User: The target is human tyrosine-protein phosphatase non-receptor type 20 (PTPN20): IMQEFMALELKNLPGEFNSGNQPSNREKNRYRDILPYDSTRVPLGKSKDYINASYIRIVNCGEEYFYIATQGPLLSTIDDFWQMVLENNSNVIAMITREIEGGIIKCYHYWPISLKKPLELKHFRVFLENYQILQYFIIRMFQVVEKSTGTSHSVKQLQFTKWPDHGTPASADSFIKYIRYARKSHLTGPMVVHCSAGIGRTGVFLCVDVVFCAIVKNCSFNIMDIVAQMREQRSGMVQTKEQYHFCYDIVLEV

The starting nanobody, numbered sequentially, is: EVQLVESGGGVVQPGGSLRLSCAASGFTVSSYELYWYRQAAGIERELIASITSGGSTNYVDSVKGRFTISRDNSENTMYLQMNSLRAEDTGLYYCVKGYRSYYDETYHLDYWGQGTLVTVSS

Predicted complex (target, then binder):
């Protein structure tokens, strides 16, 4: 496990980060050094505007699993985030962070907080239709309306609330249930998955989801290969050796 | 364009109080870690107070209990309340915006205001 992680860390990937490094886009990044590759970044609209988000396609046993890995939205990028979700026809958002951890904002509150008052954005109106608070995660159902067309989309957000401030969860069970529920909820478009930076917890989620799908189909899988594919498409996916080991730990409990 | 404009500096007697303001534009104060630095004549700039995006505050020992950093997100403004001022608090006070490097866990100090002068004269 450790030698596999070190091999992944030493691999030299030739991607470029020109779009994220443009002066006009610097304030759209939560972290200066976490940027999408130019070749895999998610474009916004016809002008291909910038958001810190990457398409991730993982192939295993001839099956393709499609995701958007992204940072936790900034206050200034909330509109862009919803535009991305709608333009890609995504119906599931997996949020693997609390809004504030250790006194630091990890992700802005990009959704309406009550059933009564919608979130009013520049181009969209977001209604909270229903929510359910479970022991390990919160389920929120949204109706998102594009103001210019009146077009409306249903989106389910699943917020995992039990990831510790440091390290990984002591028990894999709650995270397993979360991932399975997210996969069961998927209907259209890539799953949008984010934590704070969109590489660590996000990478664990993607890896384990692919493995669970492989197990259901009685197919082989290779965690190192899955992580290598992710890292080609978004730099640094599965950030730490502890997170990498946790991917194996989760799989062993299934 | 990111701008930070400090105000509220002036001349005050020892034991007095001042409130510094930092009006921000081009970014949202709640999104970033913000800092107050000061510079006395002939000395390097020194960090005196910080506030994280989540609202956690930090102070150097020489100002603890006397200075309070805060912000008003609706006005996009950071403040430094300075009480029990001493002669050694004299200096140019800077408002600073940073953002966090994910990998090296350090803060990068991107933008500095022009500073506001505080003079504590006996």
């Amino acid at each position: 496990i450790m030698q596999e992680f070190m091999a992944l860390e030493l691999k030299n990937l030739p991607g470029e980060f020109n779009s994220g490094n443009q002066p006009s886009n610097r304030e759209k990044n939560r972290y200066r050094d976490i940027l999408p590759y130019d070749s895999t970044r998610v474009p916004l609209g016809k002008s291909k505007d910038y958001i810190n988000a990457s398409y991730i396609r993982i192939v295993n046993c001839g099956e393709e699993y499609f995701y958007i890995a992204t940072q936790g939205p900034l206050l200034s990028t909330i509109d862009d985030f919803w535009q991305m979700v709608l333009e890609n026809n995504s119906n599931v958002i997996a949020m693997i962070t609390r809004e504030i951890e250790g006194g630091i904002i990890k992700c802005y509150h990009y959704w309406p907080i009550s059933l009564k008052k919608p979130l009013e954005l520049k181009h969209f109106r977001v209604f909270l239709e229903n929510y359910q608070i479970l022991q390990y995660f919160i389920i929120r159902m949204f109706q998102v309306v594009e103001k210019s067309t009146g077009t409306s989309h249903s989106v389910k957000q699943l917020q995992f609330t039990k990831w510790p401030d440091h390290g990984t969860p002591a028990s894999a069970d709650s995270f397993i249930k979360y991932i399975r529920y997210a996969r069961k909820s998927h209907l259209t478009g890539p799953m949008v998955v984010h934590c704070s930076a969109g590489i660590g917890r996000t990478g664990v989620f993607l890896c384990v989801d692919v493995v669970f799908c492989a197990i259901v189909k009685n197919c082989s899988f290779n965690i190192m290969d899955i992580v290598a594919q992710m890292r080609e498409q978004r730099s640094g996916m599965v950030q730490t050796k502890e997170q990498y080991h946790f991917c194996y730990d989760i799989v062993l409990e299934v | 364009e990111v701008q930070l404009v400090e105000s509220g500096g002036g001349v005050v007697q020892p034991g007095g109080s001042l409130r510094l303001s930092c009006a921000a534009s081009g970014f949202t104060v709640s999104s970033y870690e913000l800092y107050w630095y000061r510079q006395a004549a002939g000395i390097e700039r020194e960090l005196i107070a910080s506030i994280t995006s989540g609202g956690s505050t930090n102070y150097v020992d020489s100002v603890k209990g006397r200075f309070t950093i805060s912000r008003d997100n609706s006005e996009n403004t950071m403040y430094l309340q300075m009480n029990s001022l001493r002669a050694e608090d004299t200096g140019l006070y800077y408002c600073v915006k940073g953002y966090r490097s994910y990998y090296d866990e350090t803060y990068h100090l991107d933008y500095w205001g022009q500073g506001t002068l505080v003079t504590v004269s006996s």

All structures and binding effects here are predicted, not measured.

What do the binder mutations R100Y, E105S and Y107R do in CDR3?

Model: The starting design has no reliable pose, so the old residues' contacts are unknown. The candidate is an equally poor predicted binder, still without a settled placement. The start remains the running best.

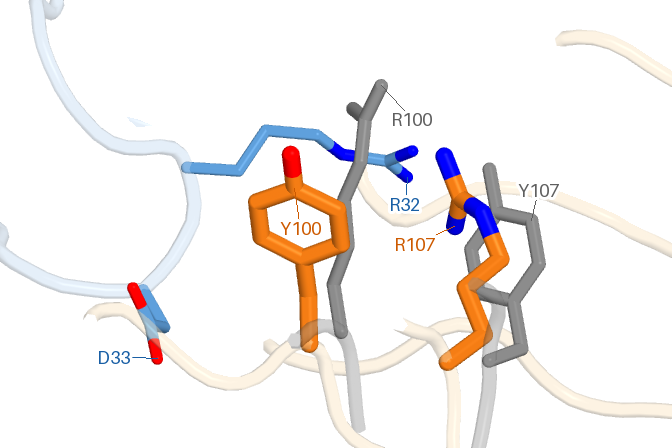
R100Y and Y107R near target Arg32 and Asp33, with the old binder laid onto the new pose (old side chains gray, new orange, target blue). Each close-up shows one of several predicted models, with close polar atoms joined by dashes; a bond that most other predictions lack is treated as absent in the text.

User: What about D104G, E105S and T106R in the same loop?

Model: The old contacts are again unknown. Predicted binding stays just as poor and the pose uncertain, so these mutations are dropped.

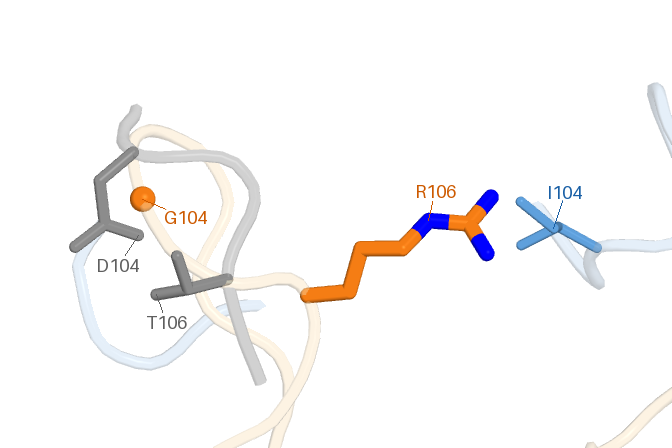
D104G and T106R with target Ile104.

User: And S31E in CDR1 with V60A in the framework?

Model: Neither original residue can be placed against the target. The modelled interface is no better and remains unresolved, but this candidate is carried forward as the running best.

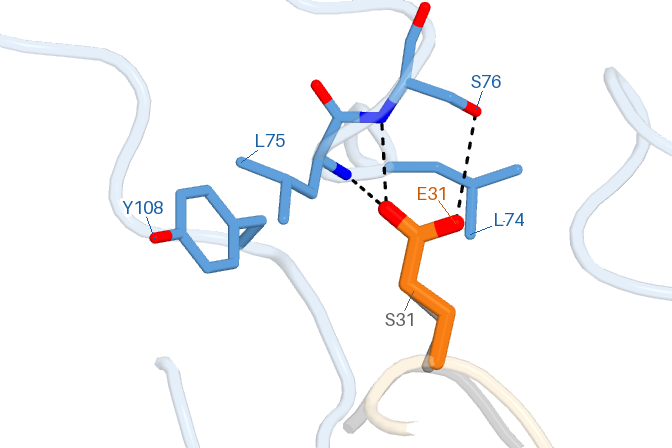
S31E with target Leu74, Leu75, Ser76 and Tyr108.

User: What happens on adding S30R in CDR1 and T106R?

Model: Ser30 and Thr106 have no assignable partners. The pair is expected to enhance affinity greatly and joins the running best. Binder Arg30 only grazes target Tyr108, and Arg106 makes no lasting contact. That does not explain the gain, and neither mutation can be credited alone.

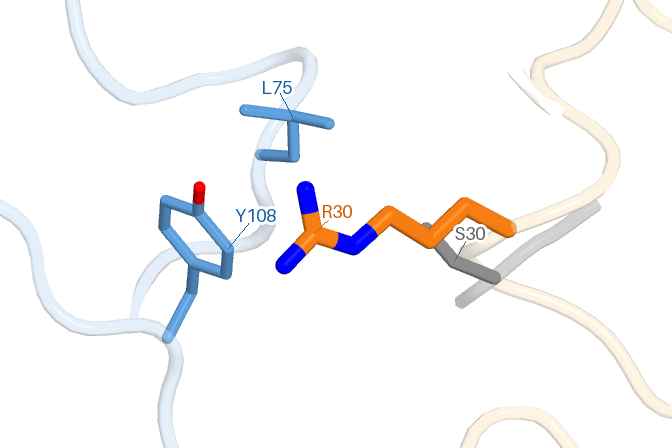
S30R with target Leu75 and Tyr108.

User: How does S101T in CDR3 fare?

Model: Ser101 hydrogen-bonds to target Asp33. Predicted binding hardly changes, and serine stays. Threonine rests against Asp33 without that bond; new contacts elsewhere, including binder Tyr103 against target Ile199, may compensate.

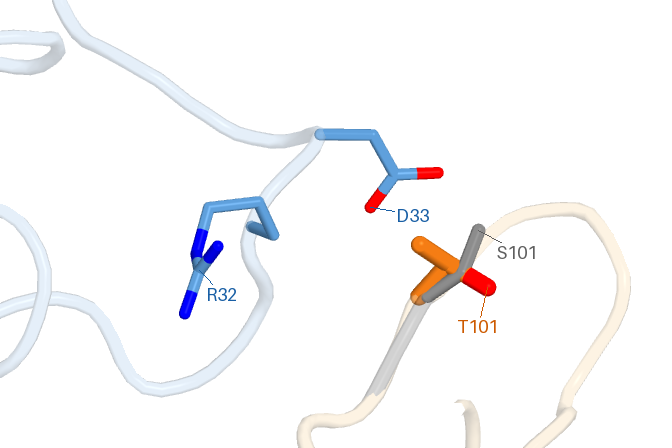
S101T with target Arg32 and Asp33.

User: What about R30S, with T52Y in CDR2 and Y111H in CDR3?

Model: Binder Arg30 brushes target Tyr108, Thr52 has no steady partner, and Tyr111 skims target Arg26 and Glu27. The combination is predicted to diminish binding and is dropped. Ser30 just reaches target Ile105, while Tyr52 and His111 hold no contact, leaving the cause unclear.

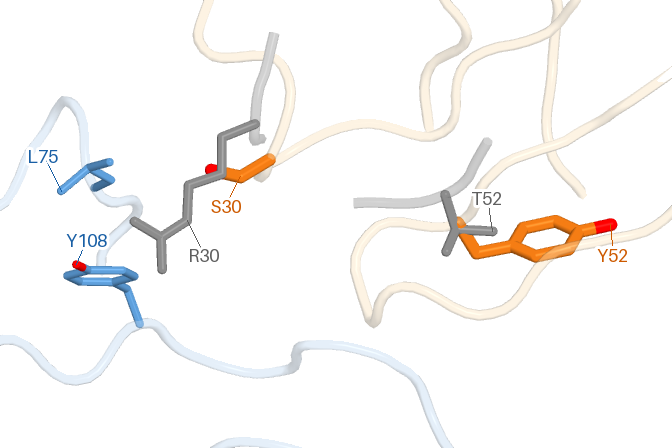
R30S and T52Y with target Leu75 and Tyr108.

User: And Y111H paired with S53Y in CDR2?

Model: Ser53 lightly touches target Ile105, as Tyr111 does target Arg26 and Glu27. The modelled interface deteriorates, so the running best stands. Tyr53 lies against Ile105 and hydrogen-bonds to target Arg30, while His111 has no partner. The ring may be too bulky here despite its contacts, though its effect is not isolated.

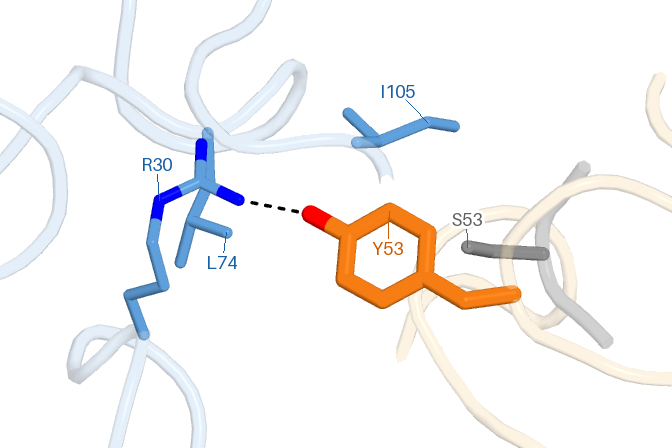
S53Y with target Arg30, Leu74 and Ile105.

User: What does R30L do alone?

Model: The arginine has only marginal contact with target Tyr108. Expected affinity is about the same, and the mutation is not kept. Leucine nestles against target Ile105 and Tyr108, and CDR2 gains hydrogen bonds to the target backbone, yet these extra contacts bring no evident advantage.

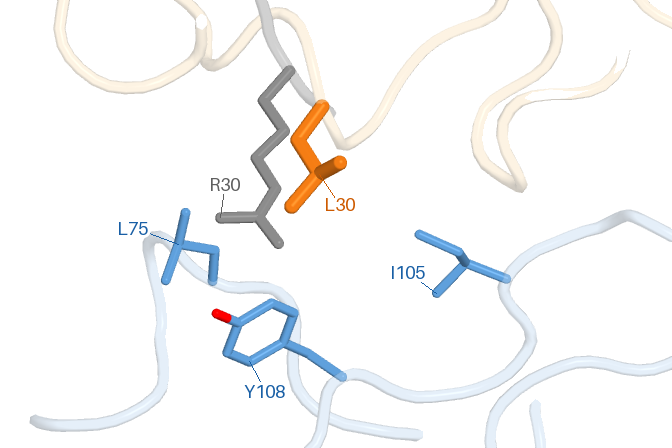
R30L with target Leu75, Ile105 and Tyr108.

User: How about G54S in CDR2 with Y107W in CDR3?

Model: Neither Gly54 nor Tyr107 steadily engages the target. This is a far better predicted binder and becomes the running best. Ser54 hydrogen-bonds to the backbone of target Gly103, while Trp107 stays unengaged. Target Glu27 gains packing from binder Lys97 and loses a hydrogen bond from binder Tyr32. The small hydroxyl plausibly anchors CDR2, although tryptophan could contribute indirectly.

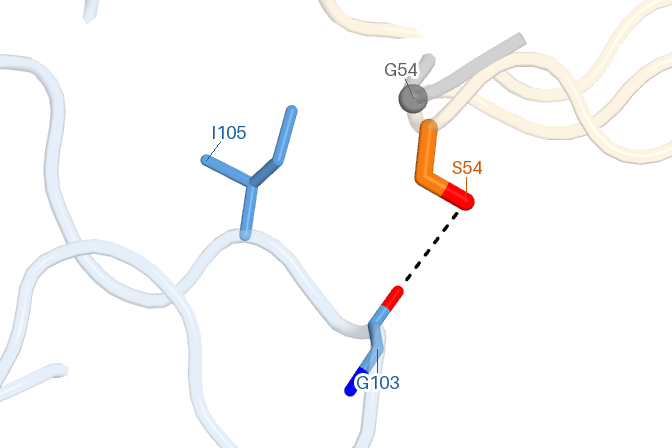
G54S with target Gly103 and Ile105.

User: What do Y99H and Y102R do in CDR3?

Model: Tyr99 leans on target Arg32. Tyr102 sits among target Tyr31, Ile34, Ala197, Ile199 and Gln239, hydrogen-bonding to Gln239 and, through its backbone, to target Asp33. The pair is expected to reduce affinity sharply and is discarded. No dependable pose remains. Charged arginine probably suits that largely hydrophobic pocket poorly, but losing Tyr99 may also matter.

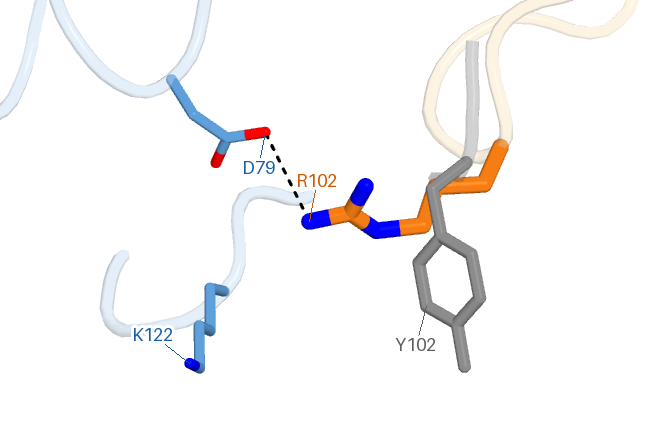
Y102R with target Asp79 and Lys122, the old binder laid onto the new pose.

User: What about R30Y, S53D and Y111H together?

Model: Binder Arg30 now packs against and hydrogen-bonds to target Tyr108; Ser53 and Tyr111 graze target Ile105 and Arg26, respectively. The modelled interface improves slightly, making this the running best. Tyr30 and His111 lack steady contacts, but Asp53 and Ser54 both press against target Ile105. Binder Arg100 hydrogen-bonds to that residue's backbone, though it also nears the like charge of target Arg30. A closer fit around Ile105 may explain the modest gain.

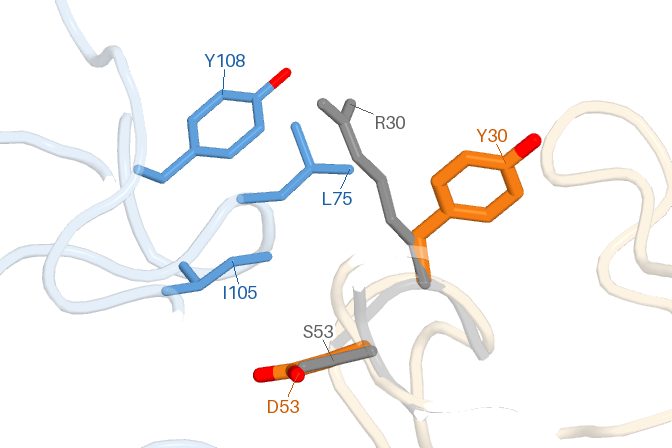
R30Y and S53D with target Leu75, Ile105 and Tyr108.

User: And Y30L with D53E?

Model: Tyr30 has no stable partner, and Asp53 rests on target Ile105. Predicted binding is essentially level, so neither mutation is kept. Glu53 preserves the packing, suggesting that either acid fits, and the Leu30 backbone hydrogen-bonds to target Tyr108.

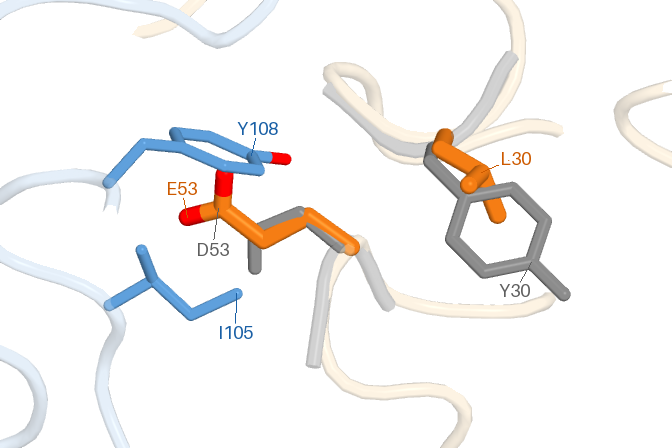
D53E and Y30L with target Ile105 and Tyr108.

User: How does Y30T fare with H108Y in CDR3?

Model: Neither old residue holds a target contact. The candidate is expected neither to help nor to hurt, and is set aside. Thr30 brushes target Leu75 and the binder's new Tyr108 finds no partner, so both seem peripheral.

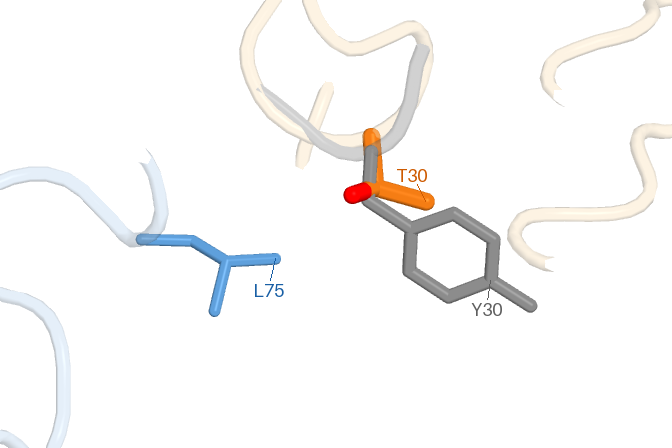
Y30T with target Leu75.

User: What about Y30L with H108E?

Model: Binder Tyr30 and His108 again start unengaged. Expected affinity scarcely moves, and the running best stays. Leu30 grazes target Leu75, and binder Tyr99 gains hydrogen bonds to the target backbone. Glu108 forms a salt bridge with target Arg32 while binder Asp110 loses its own, so one bridge probably just replaces another.

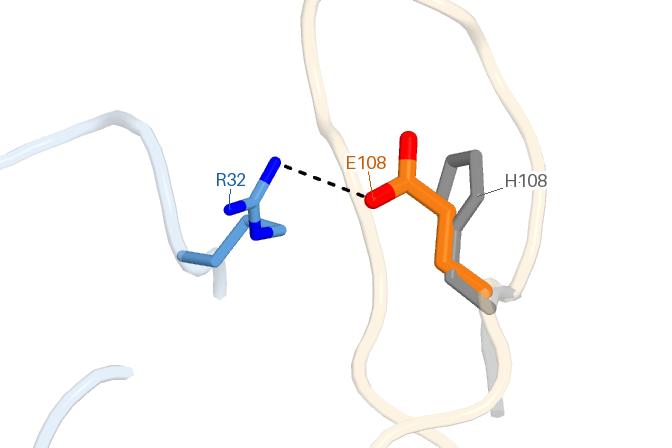
H108E with target Arg32.

User: And Y30L with L109F in CDR3?

Model: Leu109, like Tyr30, lacks a consistent contact. This is a comparable predicted binder and is not adopted. Leu30 skims target Leu75, and Phe109 engages nothing on the target, which may be why the added ring makes little difference.

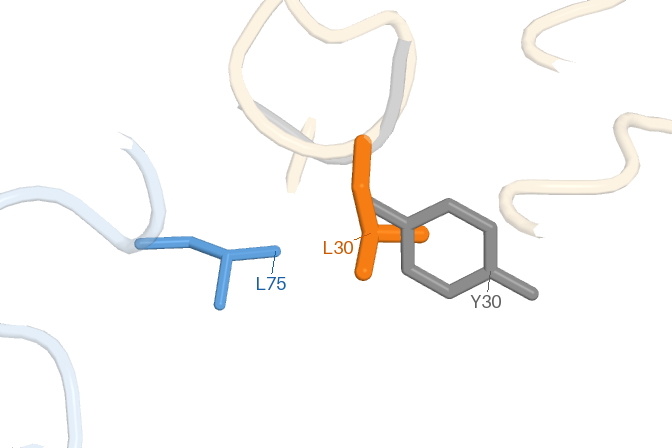
Y30L with target Leu75.

User: What does R106K do in CDR3?

Model: Binder Arg106 has no steady target partner. Predicted binding is much the same, so arginine stays. Lysine keeps the charge and is equally unengaged, which likely explains the tolerance despite small contact shifts in CDR1.

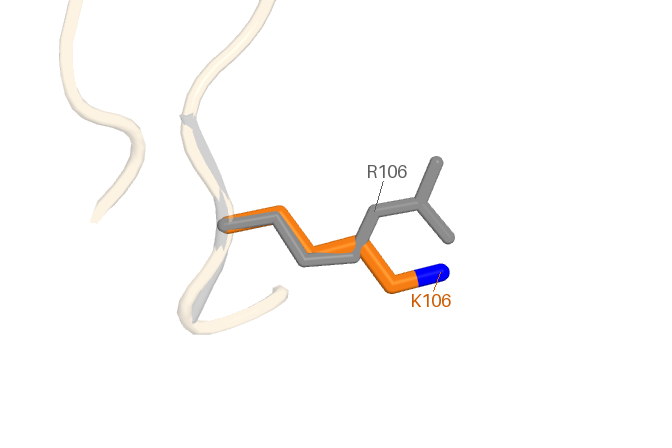
R106K, with no target residue close enough to draw.

User: Which design is best overall, and what does this target want from a binder?

Model: The best carries S30Y, S31E, S53D, G54S, V60A, T106R, Y107W and Y111H. It is a far better predicted binder than the start, with a confidently modelled interface: EVQLVESGGGVVQPGGSLRLSCAASGFTVYEYELYWYRQAAGIERELIASITDSGSTNYADSVKGRFTISRDNSENTMYLQMNSLRAEDTGLYYCVKGYRSYYDERWHLDHWGQGTLVTVSS

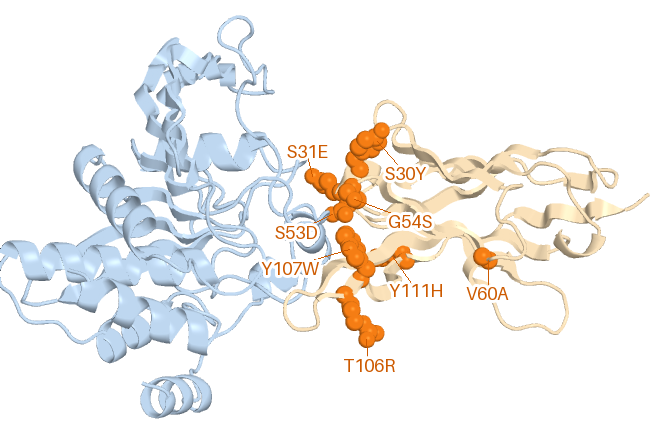
The final complex, with the target pale blue, the binder pale orange and side chains that differ from the start as orange spheres.

The predictions favor an interface centred on CDR3. Aromatic Tyr102 fills the pocket around target Tyr31, Ile34 and Ile199, with Tyr99 against target Arg32 and Tyr103 against target Ile34. Ser101 and the adjoining backbone hydrogen-bond to target Asp33, though threonine is tolerated at 101. Binder Lys97 and Asp110 supply opposite charges for target Glu27 and Arg32, respectively.

Around that core, they favor an acid at binder position 53 against target Ile105 and a small hydroxyl at 54 for the backbone of target Gly103. Binder Glu31 adds hydrogen bonds at target Leu75 and Ser76. None of these three is tested alone.

Binder position 30 accepts varied side chains, and the substitutions at 108 and 109 offer no predicted gain. The predictions disfavor the combinations that put tyrosine at 52 or 53 and, most strongly, replacing Tyr99 and Tyr102 together with histidine and arginine.